A binder at this site had to cover exposed hydrophobic side chains while accommodating the acidic and basic residues around them. The target was a post-transcriptional regulator from Bacillales, possibly a single domain of it, and the binder was a nanobody.

Target sequence: MSEKELMRCIEDLCNIKAEEFRMYGYENVTGEQIWACVSENYRRGWPRLNRLVNDIMSLKANRFMNWLMLSVYKD

Starting nanobody: EVQLLESGGGLVQPGGSLRLSCAASGRTVFPLRSAWFRQAPGKERELVSEIMLFGSTRYADSVKGRFTISRDNSKNTLYLQMNSLKPEDTAVYYCNAAAFSGDDSEDYWGQGTLVTVSS

The predicted pose of the binder on its target:
């Protein structure tokens, strides 16, 4: 799998997760926001690919919303 | 084999501008996470700016509003536009990228380009 194909797959997973949250009633959730939330800790070290996929798929709405609220105060 | 090569450093007066470029040879490495770091003499290397998948960016507080990170994935090139330069911006600037090789991530670094801001 090329890097380009892999990046598209990761983007798609984030967009699917955003849709999941929108179906629960969390309006205006985007795949970009999902990625920003999930990847925040990766600055200290990137996970293996299967762990990255699991981090996206297992993200809970309350963790995401808490992260989003804090992000507003940072600009 | 992936190699990152920075260019665009040099000597500039305070208030001036420089544009750094980082070209990657080999495969595409910038789309996941790309960054500029800098290291001043006697100091630890610090993050200057990063750009992520989806295009979101972050900046160190000391450069916010003055520096702009960008990339062109079709040219496999990362950029840093540096405006309103100050003496405290003097450092070696390093290009950095994270990309997967199979299931594992790999971290790529350039050799650095020197930026000197001085009268």
């Amino acid at each position: 799998m090329s890097e380009k194909e892999l990046m598209r797959c990761i983007e798609d997973l984030c967009n699917i997760k955003a849709e999941e949250f929108r179906m629960y009633g969390y309006e205006n959730v985007t795949g970009e926001q999902i990625w920003a939330c999930v990847s925040e800790n990766y600055r200290r070290g990137w996970p293996r690919l299967n762990r990255l996929v699991n981090d996206i798929m297992s993200l809970k709405a309350n963790r995401f919303m808490n992260w989003l609220m804090l992000s507003v105060y940072k600009d | 084999e992936v190699q990152l090569l920075e260019s665009g450093g040099g000597l500039v007066q305070p208030g001036g501008s420089l544009r750094l470029s980082c070209a990657a040879s080999g495969r595409t490495v910038f789309p996941l996470r790309s960054a500029w770091f800098r290291q001043a003499p006697g100091k630890e290397r610090e993050l200057v700016s990063e750009i992520m998948l989806f295009g979101s960016t972050r900046y160190a507080d000391s450069v916010k509003g003055r520096f702009t990170i960008s990339r062109d994935n079709s040219k496999n090139t990362l950029y840093l536009q540096m405006n309103s330069l100050k003496p405290e911006d003097t450092a070696v600037y390093y290009c950095n990228a994270a990309a997967f090789s199979g299931d594992d991530s790999e971290d790529y670094w350039g050799q650095g380009t020197l930026v000197t801001v001085s009268s």

All complexes described here were modeled, and every binding outcome is a prediction drawn from them, not a measurement. Residues are numbered sequentially along each chain, without an antibody numbering scheme. Replacements are always in the binder. Each variant was built on and compared with the reference, the best design up to that point, initially the starting nanobody.

## Variant 1: L53I, F54H

In CDR2, L53 lay against the target's M7, I10, E11 and W35, and F54 against its E11, C14, G31, E32 and W35. With L53I and F54H, the predicted association deteriorated sharply. No reliable binding arrangement emerged, so new contacts could not be read. Isoleucine branches closer to the backbone and histidine is more polar than phenylalanine, and either may have suited this helical surface poorly.

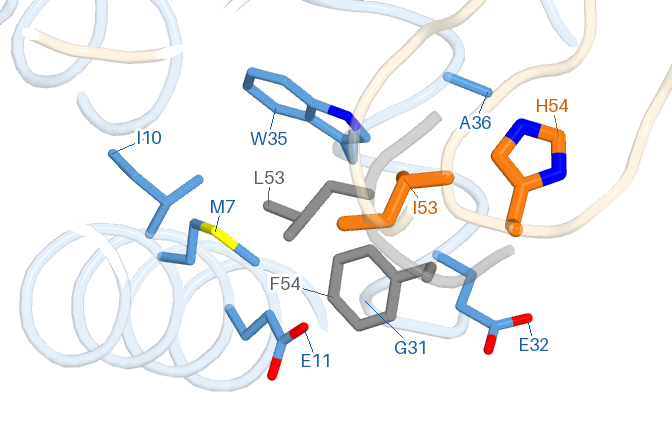
L53I and F54H near target M7, I10, E11, E32 and W35, with old side chains gray, new ones orange and target residues blue. Each close-up shows one of several predicted models, with close polar atoms joined by dashes; some don't hold up in repeat predictions, and the text doesn't count them.

## Variant 2: R27Y, L53W, S56Y, S105R

R27 in CDR1 formed a salt bridge with target E3, L53 covered the patch around M7, S56 in CDR2 touched E32, and S105 in CDR3 touched W46. Together, R27Y, L53W, S56Y and S105R greatly weakened predicted binding. The complex again could not be modeled with confidence. Crowding in CDR2 or loss of the salt bridge could have been responsible.

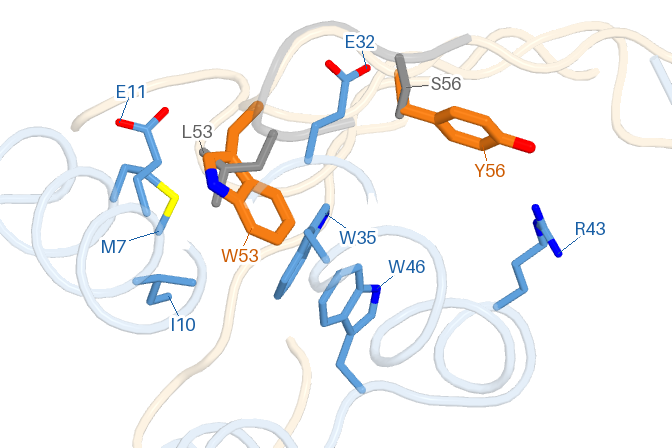
L53W and S56Y, overlaid on the reference's pose, near target M7, I10, E11, E32 and W35.

## Variant 3: M52L, F100Y, S105P

M52 in CDR2 and S105 both rested on target W46, while F100 in CDR3 met L6, L49 and L52. With M52L, F100Y and S105P, the modeled binder ended up binding about as well as before, and the reference stood. Y100 kept the leucine contacts, reached R48 and hydrogen-bonded to the P47 backbone. P105 lay along W46, P47 and R48, and S56 gained a hydrogen bond to E32. The new leucine at 52, however, left W46 and only grazed W35, perhaps offsetting those gains.

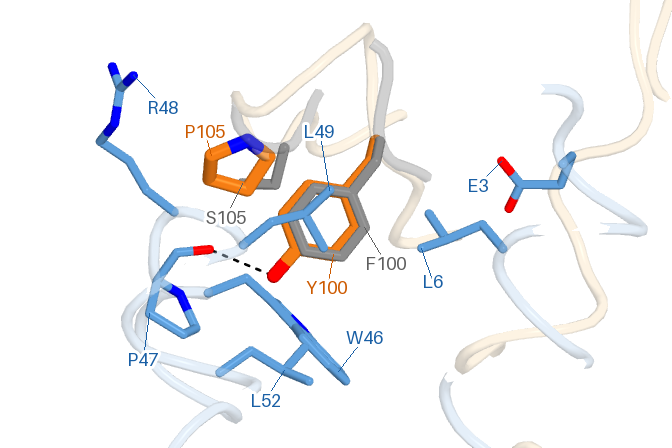
F100Y and S105P beside target L6, W46, P47, R48, L49 and L52.

## Variant 4: T28D, L32I, R58D, F100P

In CDR1, T28 grazed target E3 and L32 contacted M7, W35 and W46. R58 in CDR2 sat near the similarly charged R43, and F100 met the target's leucines. With T28D, L32I, R58D and F100P, the binder was predicted to grip far worse, and its placement was unreliable. Proline at 100 was a plausible culprit, since it removes the aromatic ring and constrains the loop, but it was not tested alone.

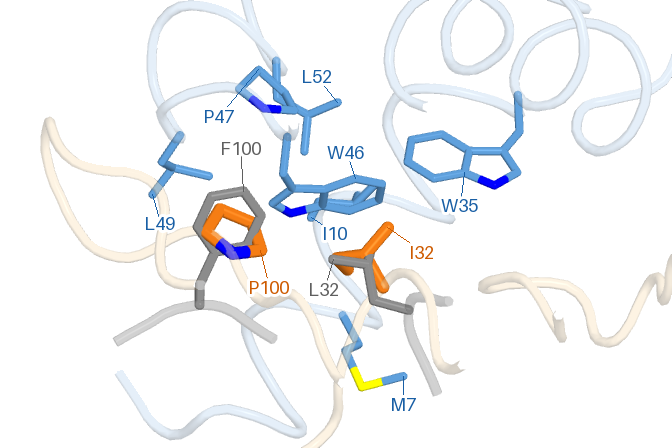
L32I and F100P near target M7, W35, W46, L49 and L52.

## Variant 5: L32M, L53W

L32 and L53 shared the target's M7 and W35, with L32 also reaching W46 and L53 reaching I10 and E11. In the L32M, L53W variant, the computed hold was weaker. M32 preserved its predecessor's contacts, but W53 retained only M7. The binder's P31 also left M7, while F30 settled against E3 and K4. Tryptophan was probably too large to sit where leucine had.

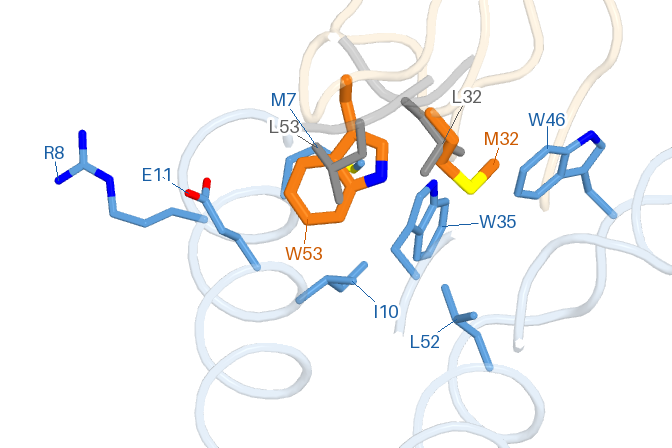
L32M and L53W among target M7, I10, E11, W35 and W46.

## Variant 6: F30H, L32I, A98V, F100Y

F30 in CDR1 had no consistent target partner, L32 touched M7, W35 and W46, A98 in CDR3 touched W46, and F100 met L6, L49 and L52. In silico, F30H, L32I, A98V and F100Y together raised expected affinity, and this variant became the reference.

H30 lay against E3 and K4, with a backbone hydrogen bond to E3. Y100 added contact with I10 and P47 and again bonded to the P47 backbone. V98 stayed on W46, and I32 kept both tryptophans but lost M7. The new hydrogen bonds may have outweighed that loss, with tyrosine supplying a polar anchor while its ring still covered the leucines.

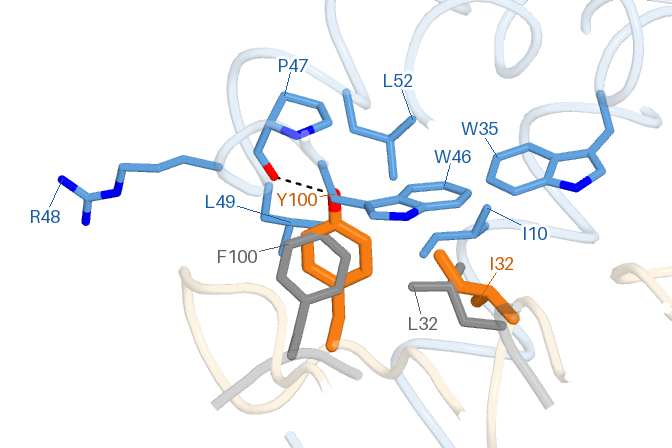
L32I and F100Y near target I10, W35, W46, P47, L49 and L52.

## Variant 7: L53V, S101D, S105G

L53 still spanned target M7, I10, E11 and W35. In CDR3, S101 brushed E3 and L6, and S105 now only brushed W46 and P47. With L53V, S101D and S105G, the modeled association deteriorated greatly. V53 held M7 and W35 but lost I10 and E11, D101 found no lasting partner, and G105 merely grazed P47. Valine was probably too short, although an acid near E3 and a more flexible loop may also have hurt.

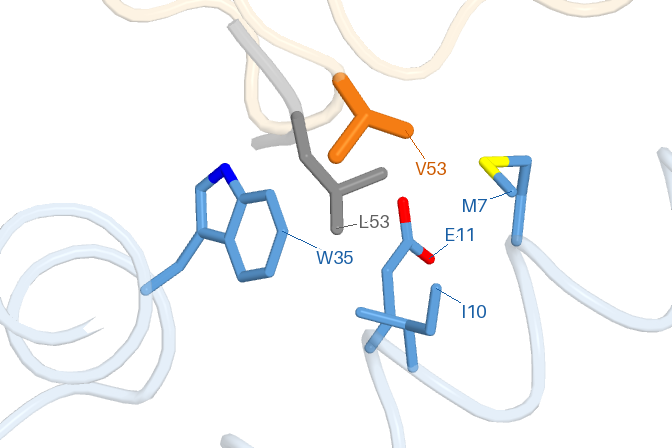
L53V facing target M7, I10, E11 and W35.

## Variant 8: S56N, S105V

S56 touched and hydrogen-bonded to target E32, while S105 remained at the edge of W46 and P47. S56N and S105V left predicted binding essentially as it was, and neither was kept. N56 stayed against E32 without the hydrogen bond, and V105 made firmer contact with W46. Either these changes were minor or they canceled.

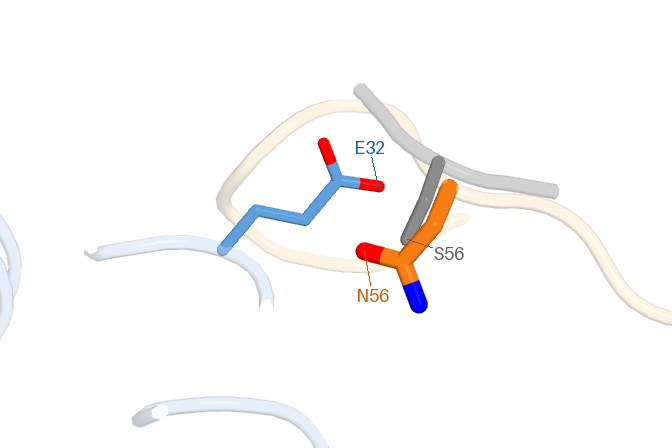
S56N next to target E32.

## Variant 9: I32F, D103L

I32 rested on target W35 and W46. D103 in CDR3 formed a salt bridge with R48 and a backbone-to-backbone hydrogen bond with L49. As for I32F with D103L, the binder ended up binding worse in the prediction. F32 extended to L6, M7 and I10, while L103 kept the backbone bond and touched R48 and L49 but could not pair with a charge. The extra hydrophobic contact apparently did not repay the lost salt bridge, or the ring itself fitted poorly.

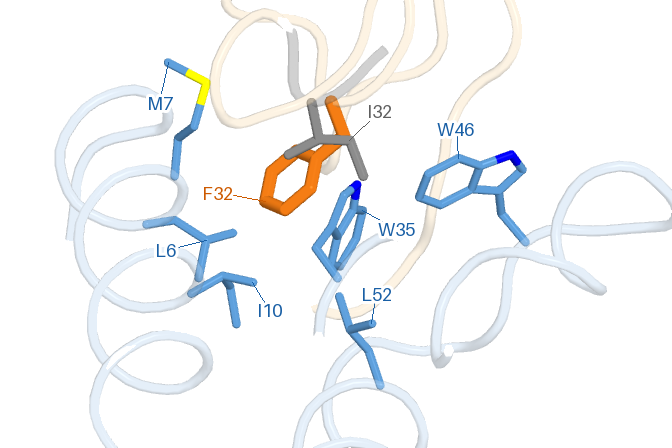
I32F among target L6, M7, I10, W35 and W46.

## Variant 10: S56V, S101R

S56 still bonded to target E32, and S101 lightly touched E3 and L6. With S56V and S101R, the modeled binder gripped the target better, and both passed into a new reference. V56 gave up the hydrogen bond but lay against E32, W35 and A36, and I32 regained M7. R101 had no stable partner. Valine's coverage of the helix was the more visible explanation, though arginine could have helped through longer-range attraction to E3.

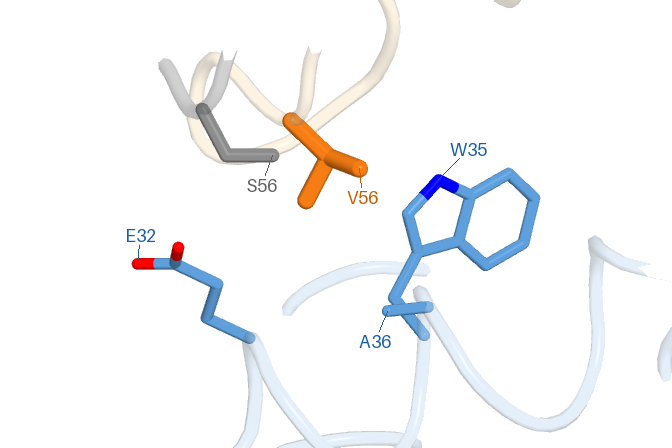
S56V beside target E32, W35 and A36.

## Variant 11: R33S, A99V, S105P

R33 in CDR1 leaned on target W46, A99 in CDR3 grazed E3, and S105 in this reference hydrogen-bonded to the W46 backbone. In the R33S, A99V, S105P variant, the predicted hold was stronger, making it the next reference.

S33 kept W46 and hydrogen-bonded to R43. That target arginine also gained a hydrogen bond from the binder's N96 and contact with framework F37, and was no longer beside R58. V99 settled on E3, and P105 on W46 and P47. Removing a long, positive side chain probably made room for R43, while proline may have steadied CDR3.

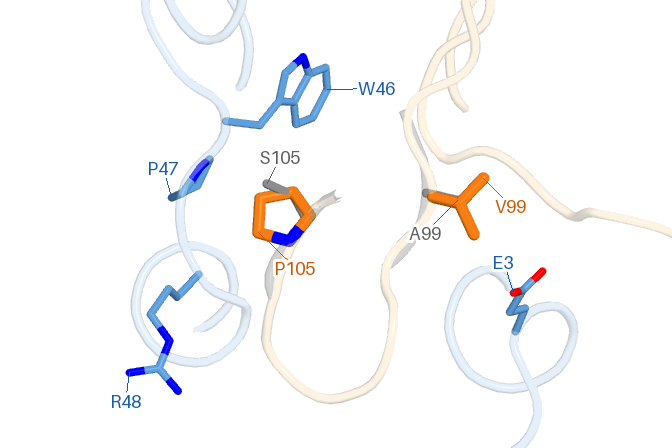
A99V and S105P near target E3, W46, P47 and R48.

## Variant 12: F54R, P105G

F54 spread across target E11, C14, N15, G31, E32 and W35, and P105 covered W46 and P47. In silico, F54R with P105G lowered expected affinity. R54 formed a salt bridge with E32 but otherwise kept only E11, and G105 lost steady contact. Despite the flanking acids, a charge pair seemed a poor exchange for a broad ring, though the lost proline may have shared the blame.

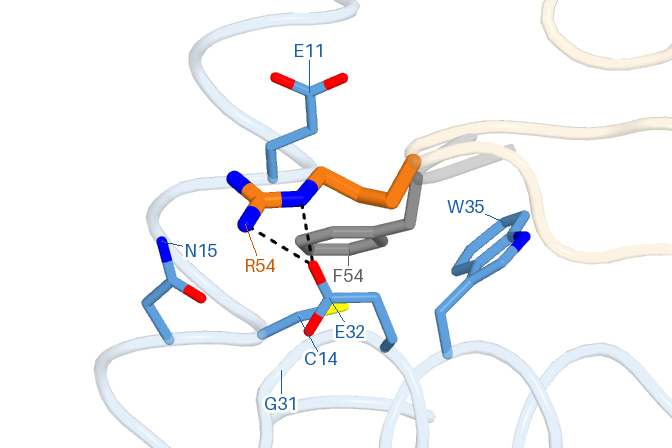
F54R near target E11, C14, N15, G31, E32 and W35.

## Variant 13: M52I, V98Y

M52 now touched target W35 as well as W46, and V98 touched W46. With M52I and V98Y, the computed association deteriorated. Both new residues kept those partners, but target R43 lost its hydrogen bond to S33 and its packing against the binder's F37 and E50. Added branching or bulk near W46 may have disturbed the seating of R43.

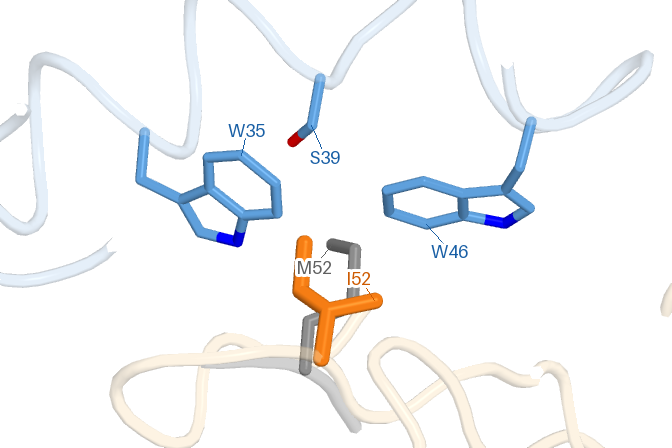
M52I near target W35, S39 and W46.

## Variant 14: R101V, D104N

In CDR3, R101 grazed target E3 and D104 formed a salt bridge with R48. R101V and D104N left predicted binding about the same, so the reference stayed. V101 had no regular contact, N104 only brushed R48, and D103 lost its salt bridge too. The contacts did not explain this tolerance, but it cast doubt on the lost salt bridge as the reason for variant 9's decline.

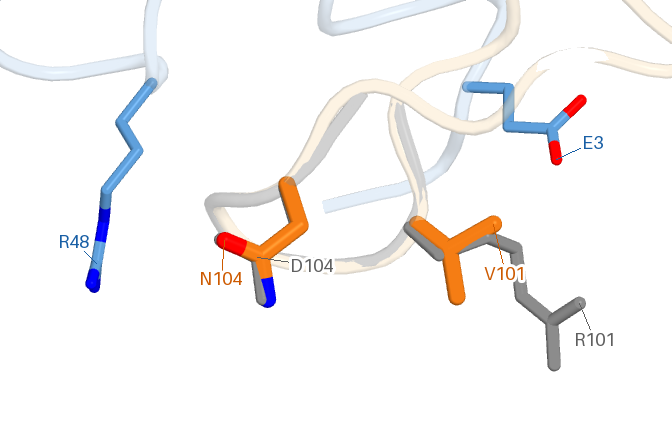
R101V and D104N with target E3 and R48.

## Variant 15: I32F, L53F, R58S, G102L

I32 and L53 shared target M7 and W35, R58 hydrogen-bonded to the E40 backbone, and G102 in CDR3 grazed L49. With I32F, L53F, R58S and G102L, the modeled binder ended up binding worse. F32 again added L6 and I10, F53 kept leucine's partners, S58 lost the bond, and L102 still only grazed L49. Meanwhile, Y100 shifted off R48 and L49 and onto W46. The added rings may have crowded the interface, displacing useful contacts.

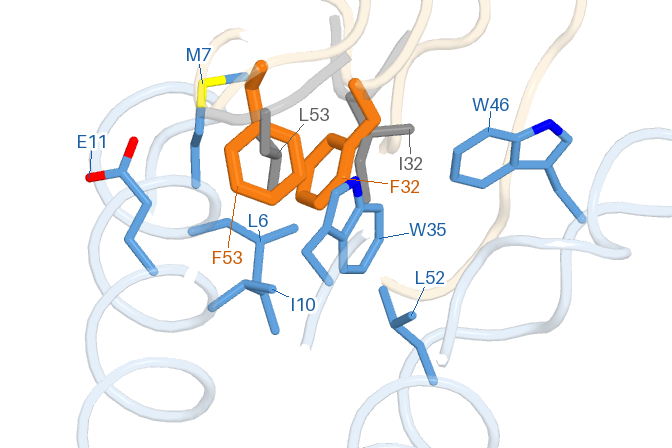
I32F and L53F among target L6, M7, I10, E11, W35 and W46.

## Variant 16: S33V, V99I

S33 bonded to target R43 and touched W46, while V99 rested on E3. With S33V and V99I, the binder was predicted to grip about the same, and neither was adopted. V33 kept W46 without the hydrogen bond, I99 stayed on E3, and M52 slipped off W46. This suggested that compact size at 33 mattered more than the hydroxyl.

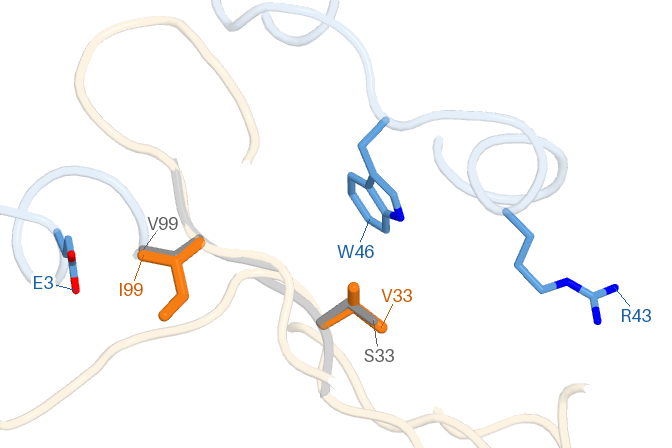
S33V and V99I near target E3, R43 and W46.

## Variant 17: S33R, F54Q, V99E, G102L

S33 touched target R43 and W46, F54 covered the patch around C14 and W35, V99 met E3, and G102 grazed L49. In the S33R, F54Q, V99E, G102L variant, the computed hold was far weaker.

Q54 hydrogen-bonded to N15 but lost C14 and W35. R33 made no bond to R43, which also lost F37, and L102 remained peripheral. E99 placed an acid against E3, which gained contact with R101 but lost its bonds to R27 and H30. Charge repulsion and the missing ring probably compounded each other.

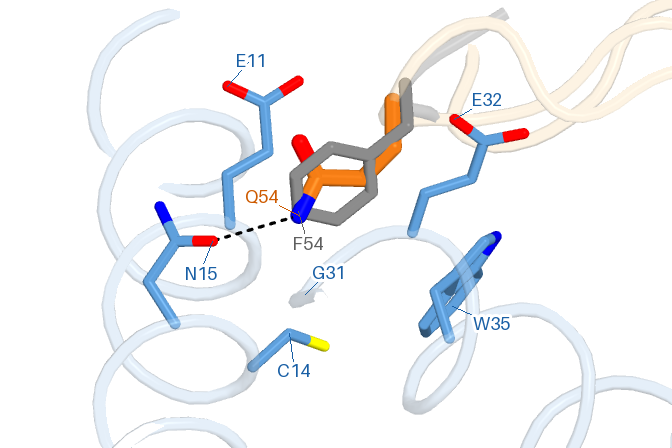
F54Q near target E11, C14, N15, G31, E32 and W35.

## The resulting design

Variant 11 was the best overall, with a confidently modeled interface and much stronger predicted binding than the start. It carried F30H, L32I, R33S, S56V, A98V, A99V, F100Y, S101R and S105P.

Final nanobody: EVQLLESGGGLVQPGGSLRLSCAASGRTVHPISSAWFRQAPGKERELVSEIMLFGVTRYADSVKGRFTISRDNSKNTLYLQMNSLKPEDTAVYYCNAVVYRGDDPEDYWGQGTLVTVSS

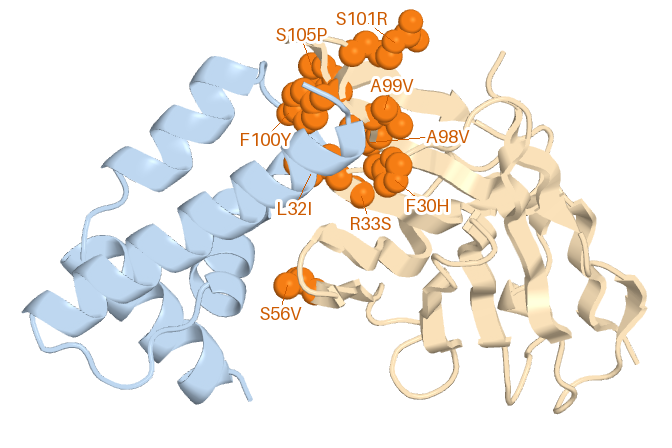
The whole final complex, with the target pale blue, the binder pale orange and side chains that differ from the start as orange spheres.

## What the target wanted

Because replacements always came in groups, preferences at single positions remained inferences. The predictions favored closely fitted hydrophobic side chains over the target's M7, I10, W35 and W46: isoleucine at binder position 32, methionine at 52, leucine at 53, phenylalanine at 54, and valine at 56 and 98. Tyrosine at 100 covered the target's L6, L49 and L52 while bonding to the P47 backbone, and proline suited 105.

Around that core, they favored a small residue at 33, leaving target R43 room to meet the binder's F37, E50 and N96. Target E3 was served by R27, H30 and an uncharged aliphatic residue at 99. D103 and D104 paired with target R48, although those salt bridges appeared dispensable in at least one variant.

The models argued against resizing or reshaping L53, making position 54 polar, putting large rings at 32 or 98, placing proline at 100 or glycine at 105, and bringing acids near target E3. Extra contacts alone did not ensure better predicted binding, particularly when neighboring residues lost theirs.